User: The target is a phosphopantetheinyl transferase from Nonomuraea, and the binder is a nanobody.

Target sequence: MNRWGSAMVGFAGLSRPQELVGDMRLEEVYTAAERLRSGYGRTLQHWAGRLAGKYAVLRLLGVSATAEHLGQAEVLPRPTANCAKTAVCHTGHPPAVRLAGALRAAAGPGQQIRLSLSHTDGKVLAVAVASARLPEDEDEA

Starting nanobody: QLQLVESGGGLVQAGGSMRLSCAASRNILNFTTGWHRQAPGKQRELVAKIFFDDTEYADSVKGRFTISRDNTKNTVYLQMNSLKVEDTAVYYCAAEPIFTPVHYWGQGTQVTVSS

This is the structural model for those sequences.
Amino acid sequence: MNRWGSAMVGFAGLSRPQELVGDMRLEEVYTAAERLRSGYGRTLQHWAGRLAGKYAVLRLLGVSATAEHLGQAEVLPRPTANCAKTAVCHTGHPPAVRLAGALRAAAGPGQQIRLSLSHTDGKVLAVAVASARLPEDEDEA
Amino acid sequence: QLQLVESGGGLVQAGGSMRLSCAASRNILNFTTGWHRQAPGKQRELVAKIFFDDTEYADSVKGRFTISRDNTKNTVYLQMNSLKVEDTAVYYCAAEPIFTPVHYWGQGTQVTVSS
């Protein structure tokens, strides 16, 4: 496992999410929840951001970028423990990563992945960092 | 599925300049694109590559060559200044999708630098 992974994905001038994934199947790369939530945007920014997050995670874990592996790194906004506890969110919901299959095995049980997304000029930059799992993060299923 | 067509090569005197162009048959936004070259009897080597603002150059061409890309025209350029005889080679356009290790290559264009 590397200390961090990063990726950049462009979306400007593209009109369909399939253009982001080339010959890969969209349903393999994105979970149903990701496709539903990504479809609300007027641009492909959310699609590109989740894809950048997936690729950053694969680079962090040293796992090859196949459609199957990309689909095993689910990227969705999630409330923080404080936000869920108080029912009042003072900040937006940050992106979170949920791992399945080979990616979960590659990460190991004592690690969690933290993800940061930012965008500019029709592209999204993602950075993924592994850290020790904290007690409050373990209440997620 | 991606076709790359180079143009702009030819004969030039040492110290001169030349611009190569590479037209892609489809959108190349999420491709790393660039130029490689192969001199007679040598292995193909990277010259320059570009993805958004990220550029990389071979040490032998830094400061003399500039890569650029126009995504609206699906075209990659190589501006070559202060050319040397050792820059003589066939120059190949290359493109690689950011998610797969598949490389697409153009047919090559000859650049000959005379003394």

Where does the nanobody sit?

Reply: It covers the target strand around M8, V9 and G10, the loop that follows, and nearby helix residues. Nanobody L29 and N30 in CDR1, F51 and F52 in CDR2, and I98 and F99 in CDR3 make the starting contacts. Numbering is sequential along each chain, without an antibody scheme. All structures and outcomes here are computed predictions, with nothing measured in a lab.

User: What does the substitution F99→W do? The phenylalanine rests against target V9, M24, L51 and Y55.

Reply: It is computed to be neutral, so the starting design remains the current lead. Tryptophan keeps target M24 but otherwise shifts to L20, V21 and G22, apparently trading one hydrophobic patch for a comparable one.

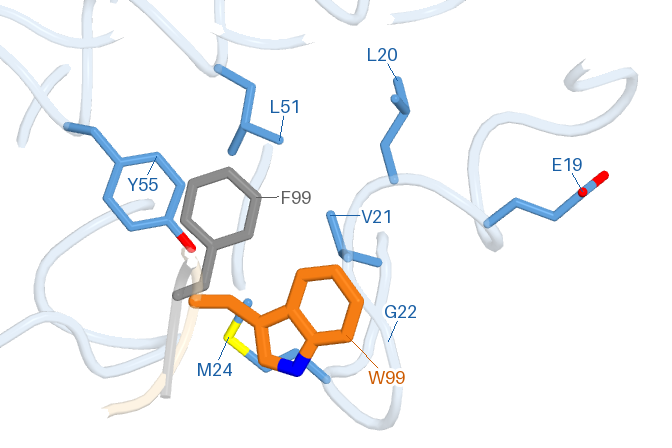
F99→W is shown near target L20, V21, M24 and Y55, with the old side chain gray, the new one orange and target residues blue. Dashes in these pictures mark polar contacts in a single prediction; the text follows the consensus of the predictions, so the two can differ.

User: What about L29→H + D53→Y + I98→F? L29 lies against target G10, F11 and L14, D53 has no stable partner, and the I98 backbone hydrogen-bonds to target Y55.

Reply: This candidate underperforms badly in silico and cannot be placed reliably on the target. A polar histidine may suit the hydrophobic loop poorly, but its effect is not isolated.

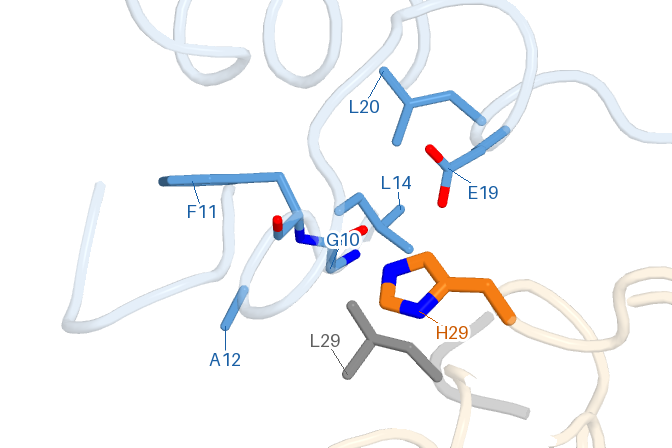
L29→H is shown with target G10, F11, A12 and L14.

User: And F51→R + V102→K? F51 touches target M8, while V102 makes no lasting contact.

Reply: The pair is computed to be favorable and becomes the current lead. K102 has no steady partner, and R51 sits near the like-charged target R59, so neither explains the gain directly. Elsewhere, nanobody R26 gains a salt bridge to target D23, and the I98 backbone bond moves from target Y55 to R59. The benefit may come from this resettling.

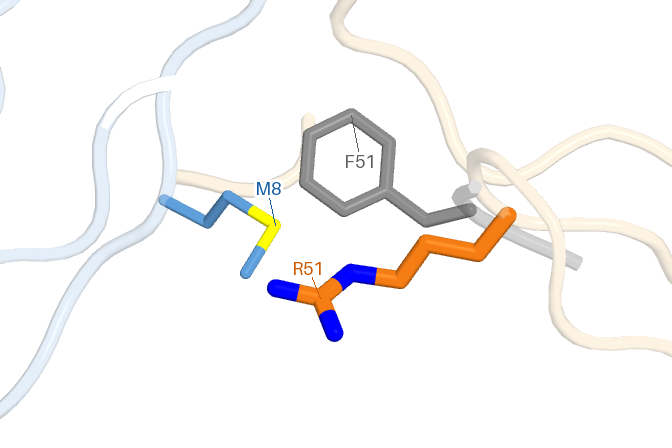
F51→R is shown beside target M8.

User: How does L29→W + F52→Y + D53→N fare? L29 meets the target loop, F52 covers target M8, V9, G10 and K123, and D53 now forms a salt bridge with that lysine.

Reply: It is computed to be strongly unfavorable, with no dependable binding geometry. Tryptophan could crowd the loop, and asparagine removes the charge that pairs with target K123, but the causes cannot be separated.

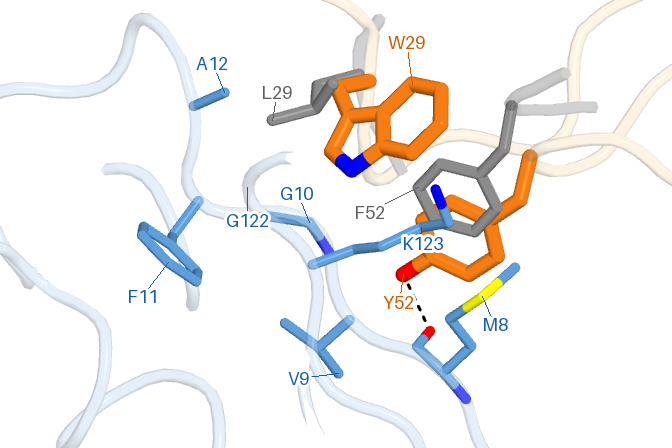
L29→W + F52→Y is shown around target M8, G10, F11 and K123.

User: What happens with R26→E + L29→M + F99→M? On the target, R26 pairs with D23, L29 touches G10, F11 and L14, and F99 meets V9 and Y55.

Reply: The candidate underperforms the current lead by a wide margin in silico. E26 has no stable contact, M29 trades target L14 for A12, and M99 lies against target V21, M24 and Y55. Reversing the charge that faces an aspartate is a plausible cause, though either methionine may contribute.

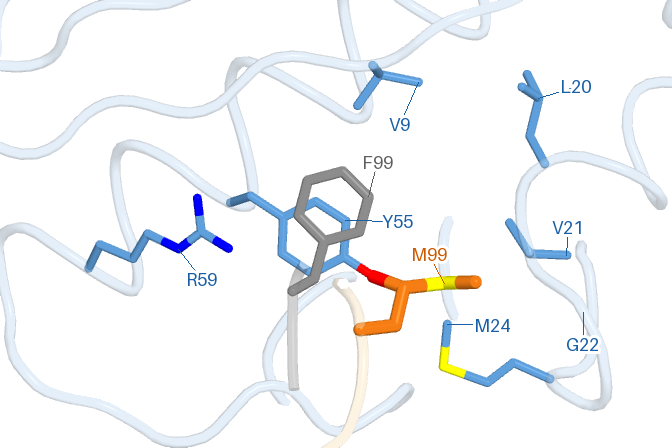
F99→M is shown among target V9, V21, M24 and Y55.

User: And N27→S + F52→Y + I98→L? N27 leans on target L14, F52 covers the strand and target K123, and the I98 backbone bonds to target R59.

Reply: These are computed to be very unfavorable together. S27 only grazes target L14, and L98 loses the backbone bond, just brushing target M8 and R59. New hydrogen bonds, from Y52 to the target G10 backbone and from nanobody Y104 to target D23, apparently fail to offset the looser fit.

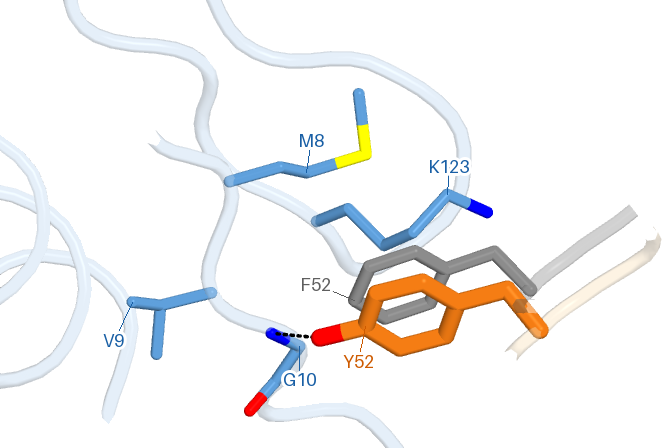
F52→Y is shown against target M8, V9, G10 and K123.

User: What about R26→N + N30→D + I98→Y? The original residues bond to target D23, the G10 backbone and R59, respectively.

Reply: In silico, this candidate underperforms severely, and its placement is too uncertain to describe contacts. Asparagine cannot keep the salt bridge, and aspartate lacks asparagine's side-chain hydrogen-bond donor, so lost polar anchors are one possible explanation.

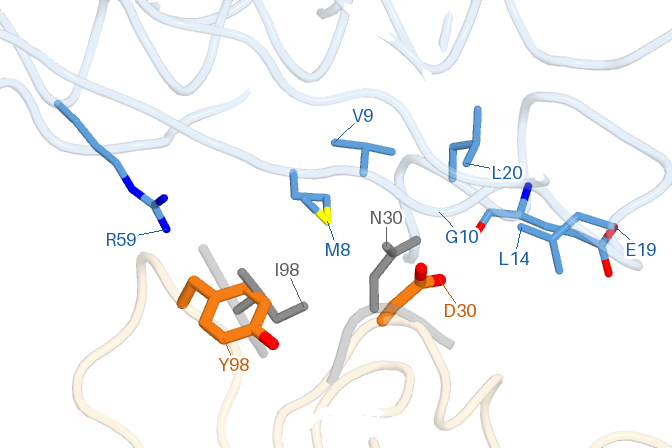
I98→Y + N30→D is shown near target M8, G10 and R59, with the variant laid onto the earlier design's pose.

User: What does D53→E + P97→H + F99→Y do? D53 pairs with target K123, P97 has no regular partner, and F99 touches target V9 and Y55.

Reply: It outperforms the current lead in silico, and all three substitutions carry forward. E53 keeps the salt bridge, and H97 lightly touches target Y55. Y99 nestles against target A7, M8, Y55 and R59 and hydrogen-bonds to the M8 backbone. Nanobody N30 gains contact with target V9, while F52 loses target G10 and I98 loses its backbone bond. Tyrosine's ring and hydroxyl seem suited to a hydrophobic patch beside exposed backbone, although this candidate alone cannot assign credit.

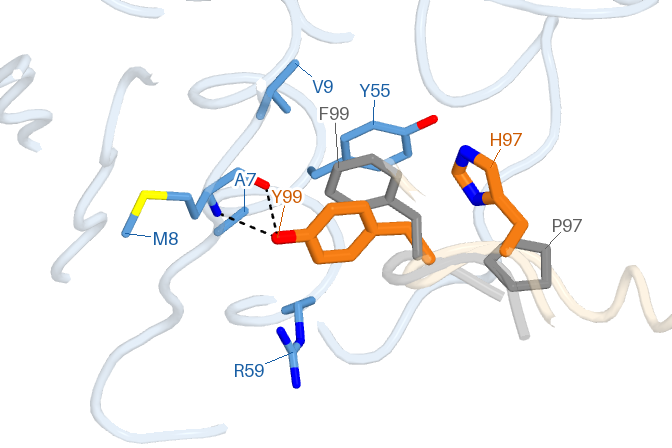
F99→Y + P97→H is shown with target A7, M8, Y55 and R59.

User: And H103→S, where the histidine has no consistent target contact?

Reply: The candidate performs about the same in silico, and the current lead keeps H103. Serine finds no partner either, suggesting that this position contributes little to the interface.

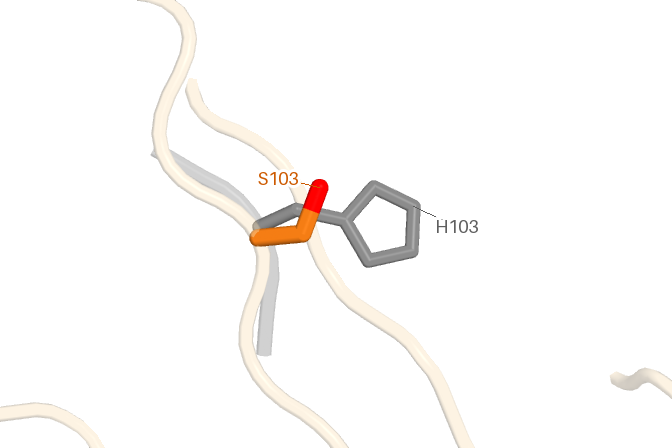
H103→S is shown with no target residue close enough to draw.

User: How about L29→I + F31→Y? L29 sits against target G10, F11 and L14, and F31 makes no stable contact.

Reply: The pair is computed to be unfavorable. I29 touches target A12 in place of F11, Y31 remains unengaged, and nanobody N27 loses a hydrogen bond that it makes to the target E19 backbone in the current lead. Isoleucine branches closer to the backbone than leucine, which may shift how CDR1 sits.

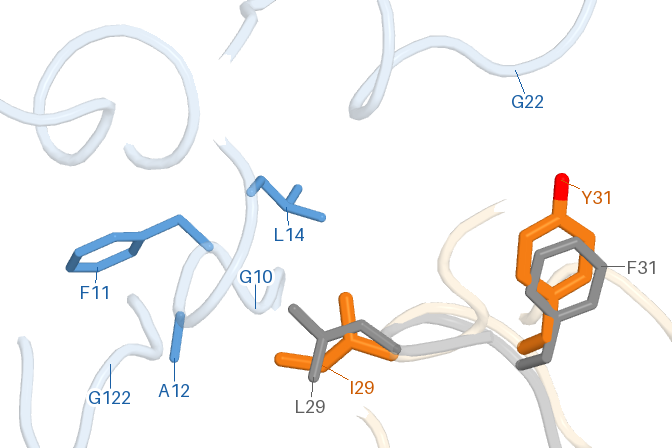
L29→I + F31→Y is shown near target G10, F11, A12 and L14.

User: What does H97→I change? The histidine only skims target Y55.

Reply: It underperforms in silico. I97 brushes target V21 and G22 instead, Y99 loses its packing against target M8, and N27 loses its bond to target E19. Nanobody F52 and Y104 gain contacts with target G10 and D23, respectively, without making up the difference. Histidine may help position its neighbors despite touching little itself.

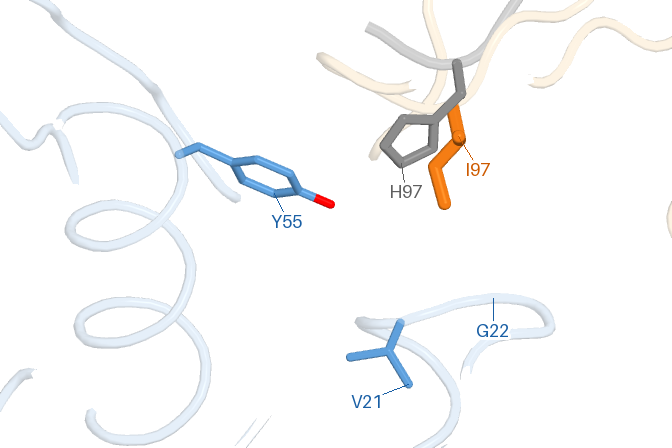
H97→I is shown with target V21, G22 and Y55.

User: And F52→Y alone? The phenylalanine now lies against target M8 and K123.

Reply: This substitution is computed to be unfavorable. Tyrosine keeps both contacts and adds a hydrogen bond to the target M8 backbone, so the contacts do not explain the decline. Perhaps stripping water from the hydroxyl costs more than the bond returns.

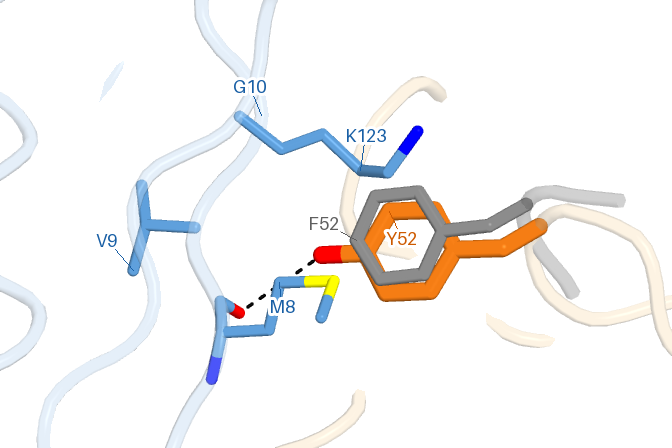
F52→Y is shown beside target M8, V9, G10 and K123.

User: What about Y99→G? The tyrosine contacts target A7, M8, Y55 and R59 and bonds to the M8 backbone.

Reply: Glycine underperforms in silico, making only glancing contact with target Y55, R59 and A65. Nanobody R51 and H97 gain bonds to the target backbone at M8 and L20, but nanobody Q1 and N27 lose theirs to target D23 and E19. This single substitution supports a role for the tyrosine side chain, probably in bridging strand and helix.

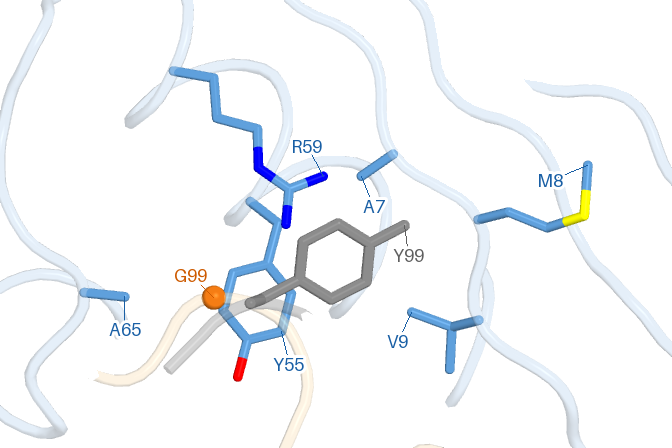
Y99→G is shown among target A7, M8, Y55, R59 and A65.

User: How does R26→Y + N27→Y + L29→V fare? On the target, R26 pairs with D23, N27 meets L14 and the E19 backbone, and L29 touches G10, F11 and L14.

Reply: The combination is computed to be unfavorable. Y26 bonds to the backbone of target Q18 and E19 and touches G22, while nanobody K102 takes over the salt bridge to target D23. Y27 lies against target L14 and E19 without the hydrogen bond, and the shorter V29 misses target F11. The replacement contacts seem a poorer match, though no single substitution can be blamed.

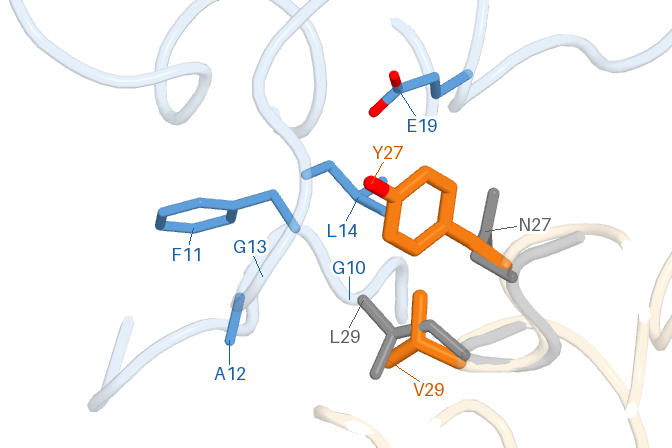
L29→V + N27→Y is shown with target G10, F11, L14 and E19.

User: And L29→I + F31→Y + T33→V? Of these, only L29 steadily touches the target, at G10, F11 and L14.

Reply: This candidate underperforms the current lead in silico. I29 again exchanges target F11 for A12, and N27 again loses its bond to target E19. Y31 grazes target G22, and V33 has no partner. Added contacts from nanobody R26 to target G22 and from Y104 to target D23 do not rescue what looks like the same CDR1 shift.

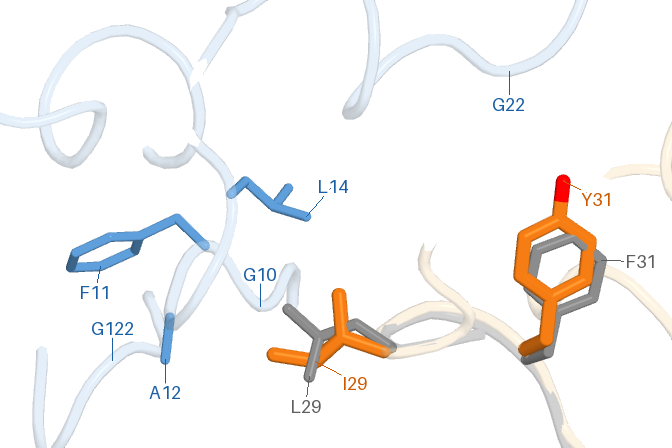
L29→I + F31→Y is shown around target F11, A12, L14 and G22.

User: What does P101→K do? The proline makes no lasting target contact.

Reply: It is computed to be favorable and joins the current lead. Lysine has no steady partner either, and nanobody N30 loses its packing against target G10, so the contacts offer no explanation. Replacing a rigid proline might let CDR3 settle more comfortably.

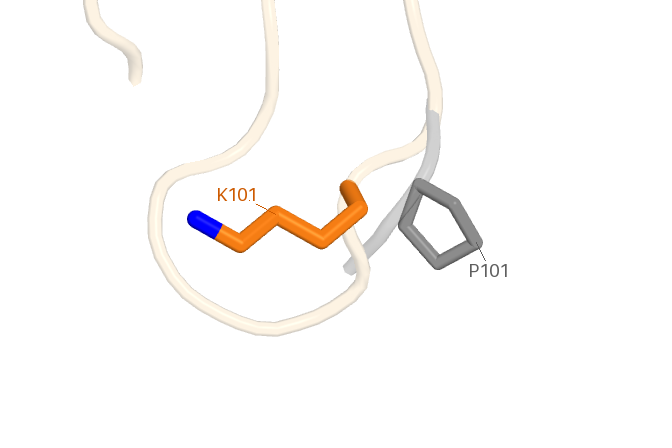
P101→K is shown with no target residue near enough to draw.

User: And F52→V + Y99→A? F52 touches target M8 and K123, and Y99 spans target A7, M8, Y55 and R59.

Reply: The pair underperforms drastically in silico, leaving no trustworthy placement on the target. Removing both rings probably strips away much of the packing around target M8.

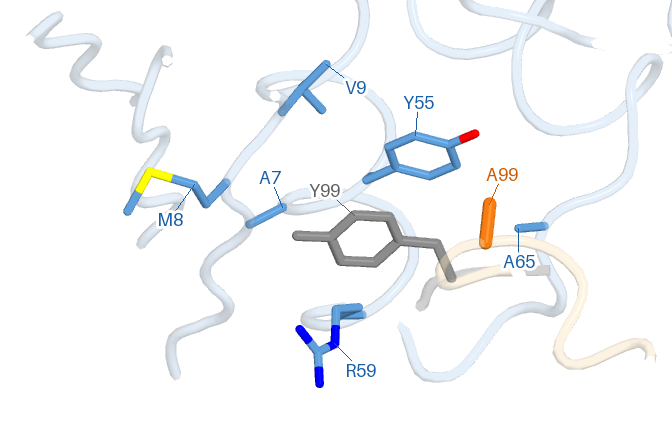
Y99→A is shown near target A7, M8, Y55 and R59, with the variant laid onto the earlier design's pose.

User: Which design comes out best overall?

Reply: The one carrying F51→R + D53→E + P97→H + F99→Y + P101→K + V102→K. It far outperforms the starting nanobody in silico, and its interface is predicted with confidence.

Final sequence: QLQLVESGGGLVQAGGSMRLSCAASRNILNFTTGWHRQAPGKQRELVAKIRFEDTEYADSVKGRFTISRDNTKNTVYLQMNSLKVEDTAVYYCAAEHIYTKKHYWGQGTQVTVSS

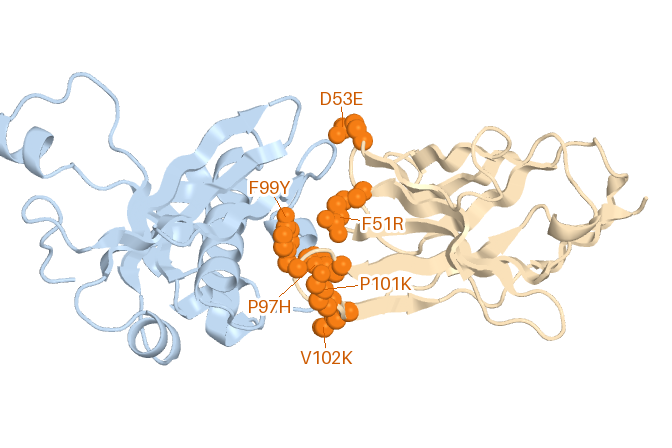
The whole final complex is shown with the target pale blue, the nanobody pale orange, and side chains that differ from the start as orange spheres.

User: What does this target want from a binder?

Reply: The predictions favor hydrophobic packing along the target strand, flanked by salt bridges. At nanobody position 99 they favor an aromatic ring, with tyrosine reaching both target Y55 and the M8 backbone. Position 52 prefers phenylalanine against target M8 and K123. Leucine at 29 spans target G10, F11 and L14, and every candidate replacing it underperforms, though always alongside other substitutions.

Around that core, the favored design pairs a positive residue at 26 with target D23 and an acidic one at 53 with target K123. Nanobody N27 and N30 bond to the target backbone at E19 and G10, and H97 rests against target Y55. K101 and the R51 and K102 pair are also favored, with no clear direct contact to explain why.

The predictions argue against stripping the ring from 99, adding a hydroxyl at 52, placing isoleucine at 97, or replacing several CDR1 contact residues at once. An extra hydrogen bond alone is no assurance of a better predicted interface.